Side-chain swaps in a nanobody against a DUF5615 protein

The target is a DUF5615 domain-containing protein from Hyphomicrobiales, possibly just one domain of it. The site spans a strand, neighbouring helices and their loops.

Target sequence: MKAPAAHLVFLLDASAPESVALALEKAGHKAIRHSNVLADGATDIVVCETALANGAILIAVDKDMKQLTKRFNPDQERFKKLSMIQIACNGVMASKRLEQALSIIEHEWAISRKKAASRLWFEIANHRMTTYR

Starting nanobody sequence: EVQLVESGGGLVQPGRSLTLSCAASGFTDEVLWMGWYRQAPGKQRELVAAIGKGGPVYADSVKGRFTISRDNAKNSIYLQMNSLRPEDTALYYCARLVWSSSRPGRLVWGQGTQVTVSS

Predicted structure:
């Protein structure tokens, strides 16, 4: 194992639980709360641009991948480079499920940086974790 | 003792231009996000423009009229504000996202510079 990867940066959407931000920070990562840098009601375009400008992975809380893909449609140029962690479990379990997933997320992120597609989509469901690229 | 010092505000007529400047000092962390926010009377503070590693971000209301830039040698950012409208009247703040080992990420704010666009 080389030196630990540089701390990852995450942007939490407005509905993400504070416990998720705390779990990321406990693991040595940087977590940007939506409310600290954006107004309520910021458009998905502005949210995406803010994530990209910070080199951040967007954490979205949505149980429906199809709805999330419609909001941040990867076929559109503006969303093509956006990395995302979808939390599709309930909010009480969100921080535990994220903690369980962090080593996998860090690994998958390192792989994505070595490939032409430098993007990661990762789903945390109640009983599964899935990587999409 | 970190500081953000804004300058360049003033009273201008609609359609004219202003350039705001913000000089940063005393920061030891890597710059991830630094930019401009504004607060009009009776409204909440809102993002105007910010710049980071991945480039600039603009509020929809200022796209095409405002341009943010950064001079790393002077540790400064600038906001070129063209085609100013009365609705751009606000107190403009420079802000920088910072972390420390004992604090979660948060914005550090300057004192603000007033921009007034009279109709």

Numbering is sequential along each chain, not by an antibody scheme. Initially, the binder's CDR3 rests on target K30, I32 and V37, while CDR2 hydrogen-bonds to the backbone of target A53. All structures and changes in binding here are computed, not measured. Each step alters the parent sequence, meaning the best design so far.

1. Problem: What comes of swapping G to T at position 55 and L to F at position 107? Solution: The variant is a poorer predicted binder and is dropped. In the parent, binder G55 grazes target A53 and binder L107 rests against target V37. The variant cannot be placed reliably on the target, and this step alone cannot separate the swaps.

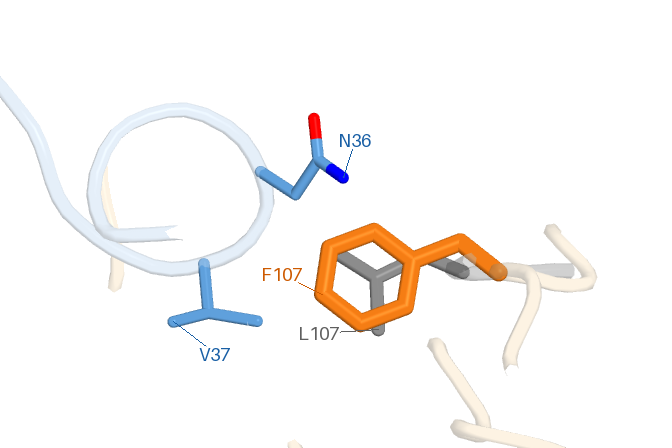
L to F at position 107, laid onto the parent's pose near target N36 and V37, with the old side chain gray, the new one orange and target residues blue. Each close-up shows one of several predicted models, with close polar atoms joined by dashes; the text follows the consensus of the predictions, so the two can differ.

2. Problem: What about K to N at position 53 with P to G at position 104? Solution: Predicted binding is about the same, so the parent sequence stays. Binder residue 53 bonds to target A53 through its backbone, which either side chain allows. Proline and glycine at 104 both merely brush target E25 and R33.

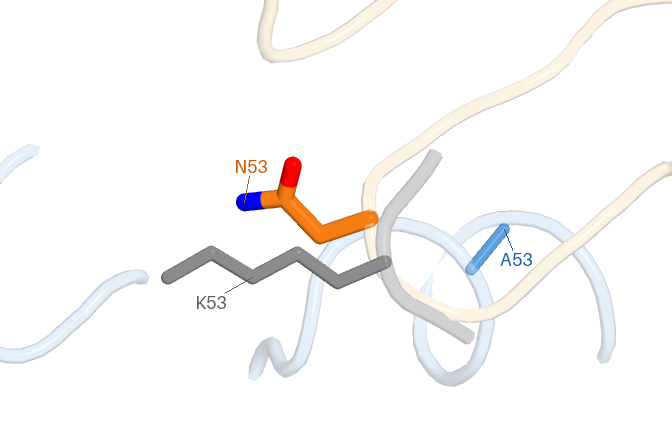
K to N at position 53, beside target A53.

3. Problem: How does L to F at position 107 fare alone? Solution: It gives a poorer predicted binder and is not kept. The leucine lies against target V37, whereas no dependable pose emerges with phenylalanine. A rigid aromatic ring probably fits badly here, which could also account for step 1.

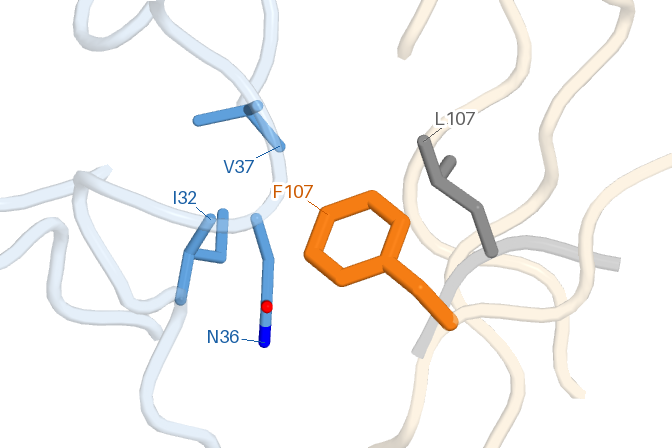
L to F at position 107, with target I32, N36 and V37.

4. Problem: What follows from K to E at position 53 and G to N at position 54? Solution: This is a better predicted binder and becomes the parent sequence. Both CDR2 residues keep their backbone bonds to target A53, and the new asparagine also leans on A53 and hydrogen-bonds to the backbone of target L52. Elsewhere, binder L32 meets target K30, and the backbone of binder G105 bonds to target N36. Either swap could be responsible.

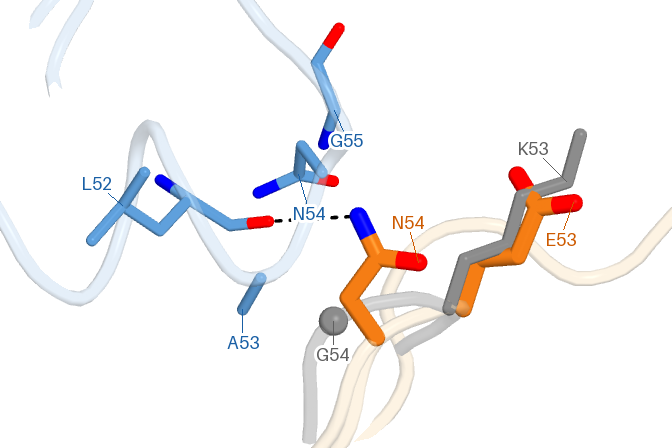
K to E at position 53 and G to N at position 54, with target L52, A53, N54 and G55.

5. Problem: In CDR3, what is the effect of G to V at position 105 and L to M at position 107? Solution: The result is a far better predicted binder, and both swaps carry forward. Binder G105 offered a backbone bond to target N36, whereas valine lies across target K30, A31 and I32, plausibly burying more nonpolar surface. Methionine keeps leucine's contact with target V37 but not N36. Binder E30 gains a salt bridge to target K30, and binder Q44 and L47 reach target D40 and L38, respectively. Binder W33 leaves target N54, and binder W99 leaves target I32. Neither swap can be credited alone.

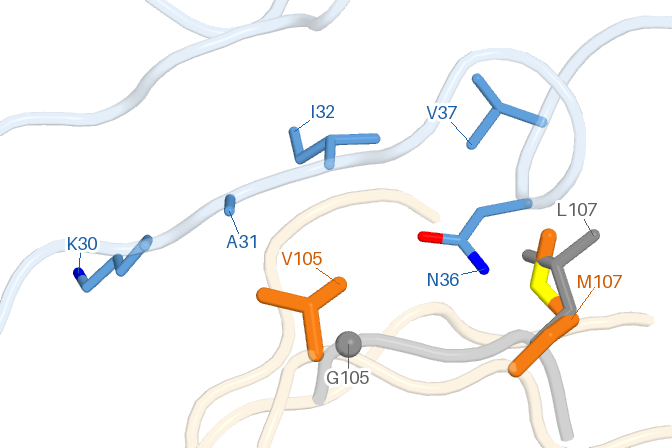
G to V at position 105 and L to M at position 107, with target K30, A31, I32, N36 and V37.

6. Problem: What happens with N to D at position 54 and Y to I at position 58? Solution: The pair makes a far poorer predicted binder and is discarded. Aspartate keeps the contacts with target A53 but loses the bond to target L52. Binder Y58 skims target V46 and E49, while isoleucine makes no lasting contact. An added charge beside binder E53 or the missing ring may matter, but these small contact changes do not explain so large a drop.

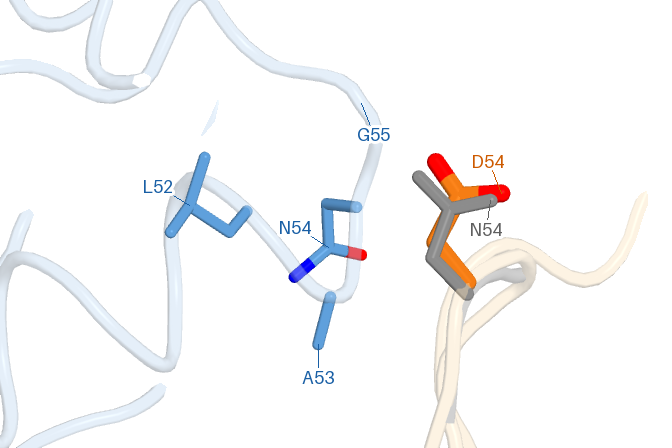
N to D at position 54, with target L52, A53, N54 and G55.

7. Problem: How do L to K at position 32 and Y to N at position 58 compare with the parent sequence? Solution: This variant is a far poorer predicted binder, so the parent stays. Binder L32 lay against target K30 and binder Y58 made only glancing contact, but the variant has no reliable pose. A lysine facing K30 may be repelled, though the swap at 58 could contribute.

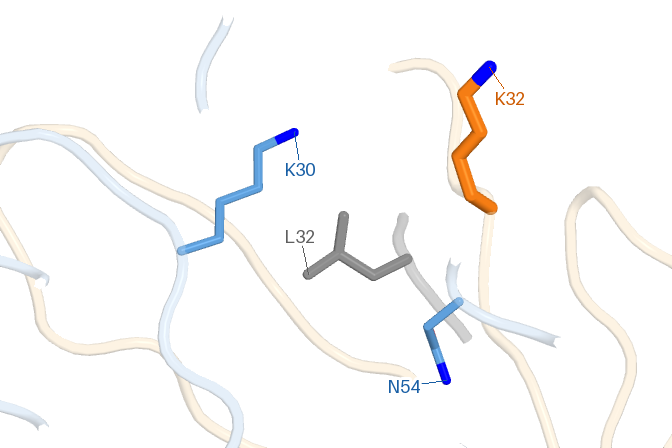
L to K at position 32, laid onto the parent's pose near target K30 and N54.

8. Problem: What does N to G at position 54 do? Solution: It yields a comparable predicted binder, and the parent keeps asparagine. Glycine retains the backbone bond to target A53 but gives up the packing there and the bond to target L52. Binder L32 and W33 gain contacts with target I32 and A53, respectively, perhaps compensating. The L52 bond thus looks dispensable, and its loss is unlikely to explain step 6.

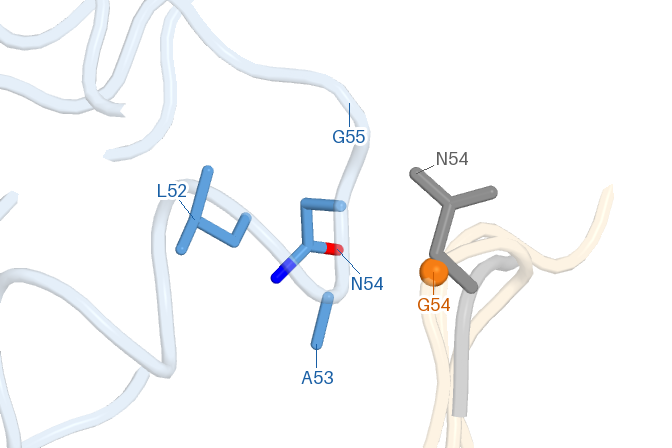
N to G at position 54, with target L52, A53, N54 and G55.

9. Problem: In CDR1, what comes of W to Q at position 33? Solution: A better predicted binder results, and it becomes the parent sequence. Tryptophan pressed against target V37 and T50, whereas glutamine hydrogen-bonds to target N54. Binder V57 now touches target T50, and binder D60 bonds to target T43. The slimmer polar side chain may let this face settle closer.

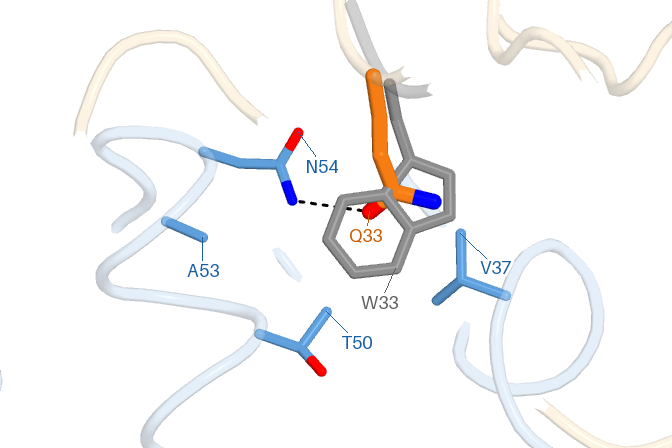
W to Q at position 33, with target V37, T50, A53 and N54.

10. Problem: What about E to Q at position 30 with L to Y at position 32? Solution: This is a far poorer predicted binder and is set aside. Neutral glutamine loses the salt bridge to target K30, and tyrosine contacts target V9 where leucine met K30. Binder L47 also parts from target L38. Losing both contacts with the lysine is a likely cause, though the swaps are not separated.

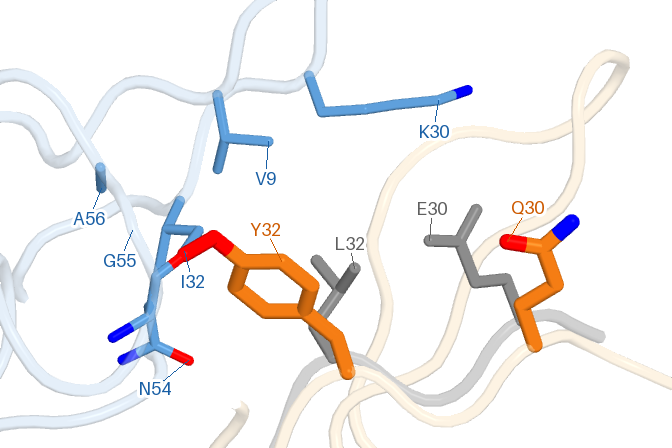
E to Q at position 30 and L to Y at position 32, with target residues including V9, K30 and I32.

11. Problem: How does P to T at position 56 fare? Solution: Predicted binding hardly moves, and the parent sequence stands. Both residues only graze target A53. Binder N54 loses its bond to target L52, again at no evident cost.

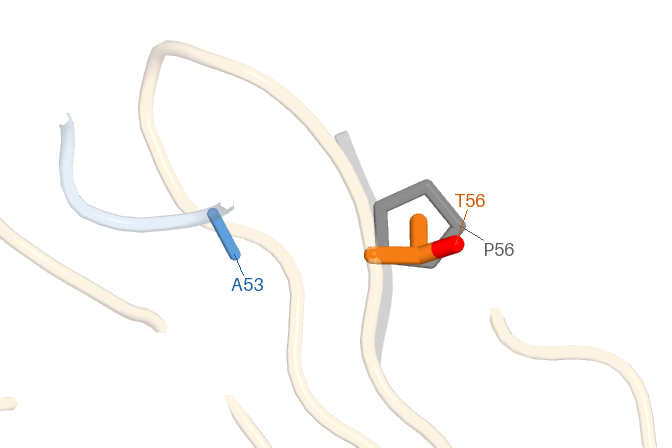
P to T at position 56, beside target A53.

12. Problem: What follows from G to P at position 52 and G to S at position 55? Solution: Together they give a far poorer predicted binder and are not kept. Both glycines scarcely contact target A53, yet the variant cannot be placed with confidence. Glycine permits unusual backbone angles, so one or both swaps may distort the CDR2 turn.

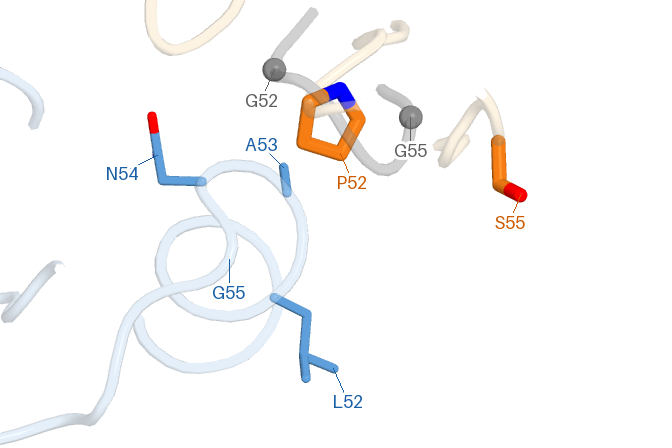
G to P at position 52 and G to S at position 55, with target L52, A53, N54 and G55.

13. Problem: What is the effect of Y to R at position 58? Solution: The variant is a similar predicted binder, and tyrosine stays. Arginine, like tyrosine, only skims target V46 and E49, forming no salt bridge. This tolerance hints that the partner swaps mattered in steps 6 and 7, without clearing isoleucine or asparagine at 58.

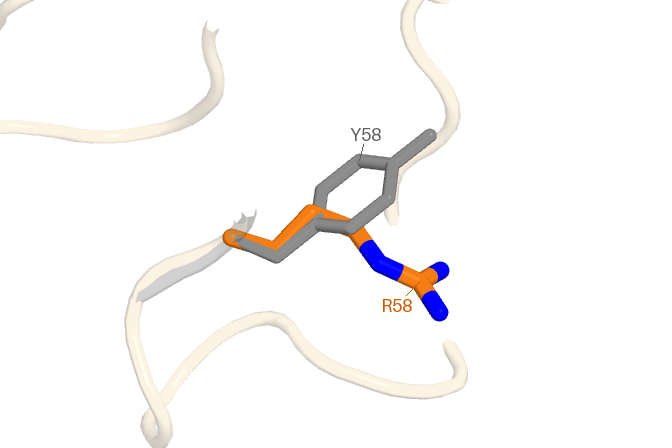
Y to R at position 58, with no target residue close enough to draw.

14. Problem: What happens with V to N at position 57 and L to I at position 97? Solution: The outcome is a far poorer predicted binder, leaving the parent sequence in place. Binder V57 sat against target E49 and T50, and binder L97 against target I32 and V37, but the variant finds no trustworthy pose. Added polarity at 57, altered branching at 97, or both may spoil the fit.

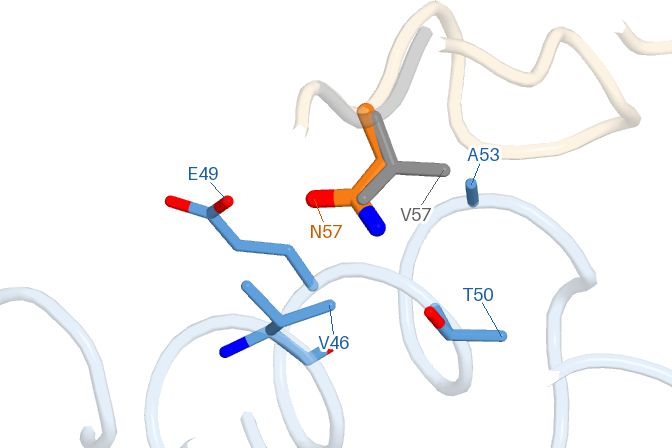
V to N at position 57, laid onto the parent's pose near target V46, E49, T50 and A53.

15. Problem: What does Q to T at position 33 do? Solution: It makes a far poorer predicted binder, so glutamine remains. Threonine still hydrogen-bonds to target N54 and also nestles against it. However, binder E53 and N54 lose their backbone bonds to target A53, and the latter loses its packing there too. The shorter side chain may reach its partner only by shifting CDR2 out of register.

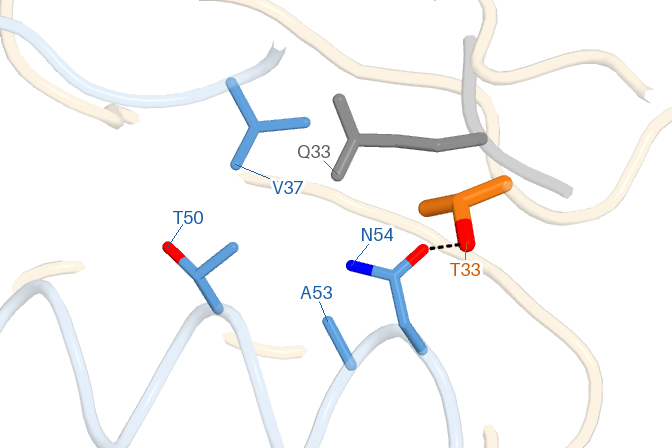
Q to T at position 33, with target V37, T50, A53 and N54.

The best design is that of step 9, a far better predicted binder than the start, with a confidently modelled interface. It carries W to Q at position 33, K to E at position 53, G to N at position 54, G to V at position 105 and L to M at position 107.

Final sequence: EVQLVESGGGLVQPGRSLTLSCAASGFTDEVLQMGWYRQAPGKQRELVAAIGENGPVYADSVKGRFTISRDNAKNSIYLQMNSLRPEDTALYYCARLVWSSSRPVRMVWGQGTQVTVSS

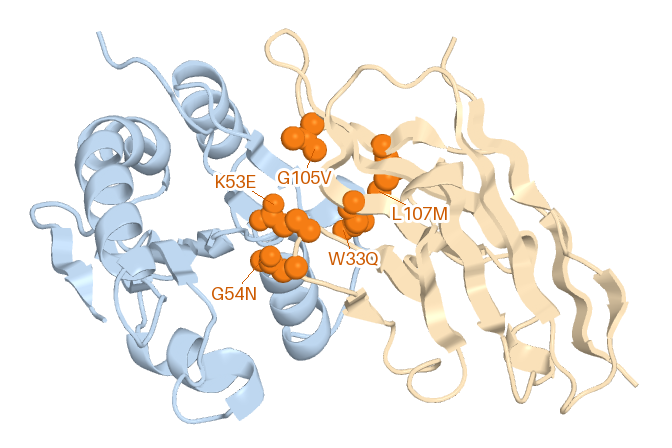
The final complex, with the target pale blue, the binder pale orange and side chains that differ from the start as orange spheres.

Against this target, the predictions favor aliphatic CDR3 side chains, binder L97, V105 and M107, over the target's K30 to I32 strand and V37. Around target K30, they favor an acid at binder position 30 and nonpolar support from L32 and W99. Glutamine is preferred at 33, reaching target N54 while binder residues 53 and 54 keep their backbone bonds to target A53. Binder V57 covers target E49 and T50, and framework residues Y37, Q44, L47, D60 and K63 complete the interface.

Binder positions 53, 54, 56, 58 and 104 tolerate some change. The predictions disfavor phenylalanine at 107 and threonine at 33. On the evidence of paired swaps only, they also caution against disturbing the partners of target K30, replacing binder G52 and G55, placing aspartate at 54, or altering V57 and L97.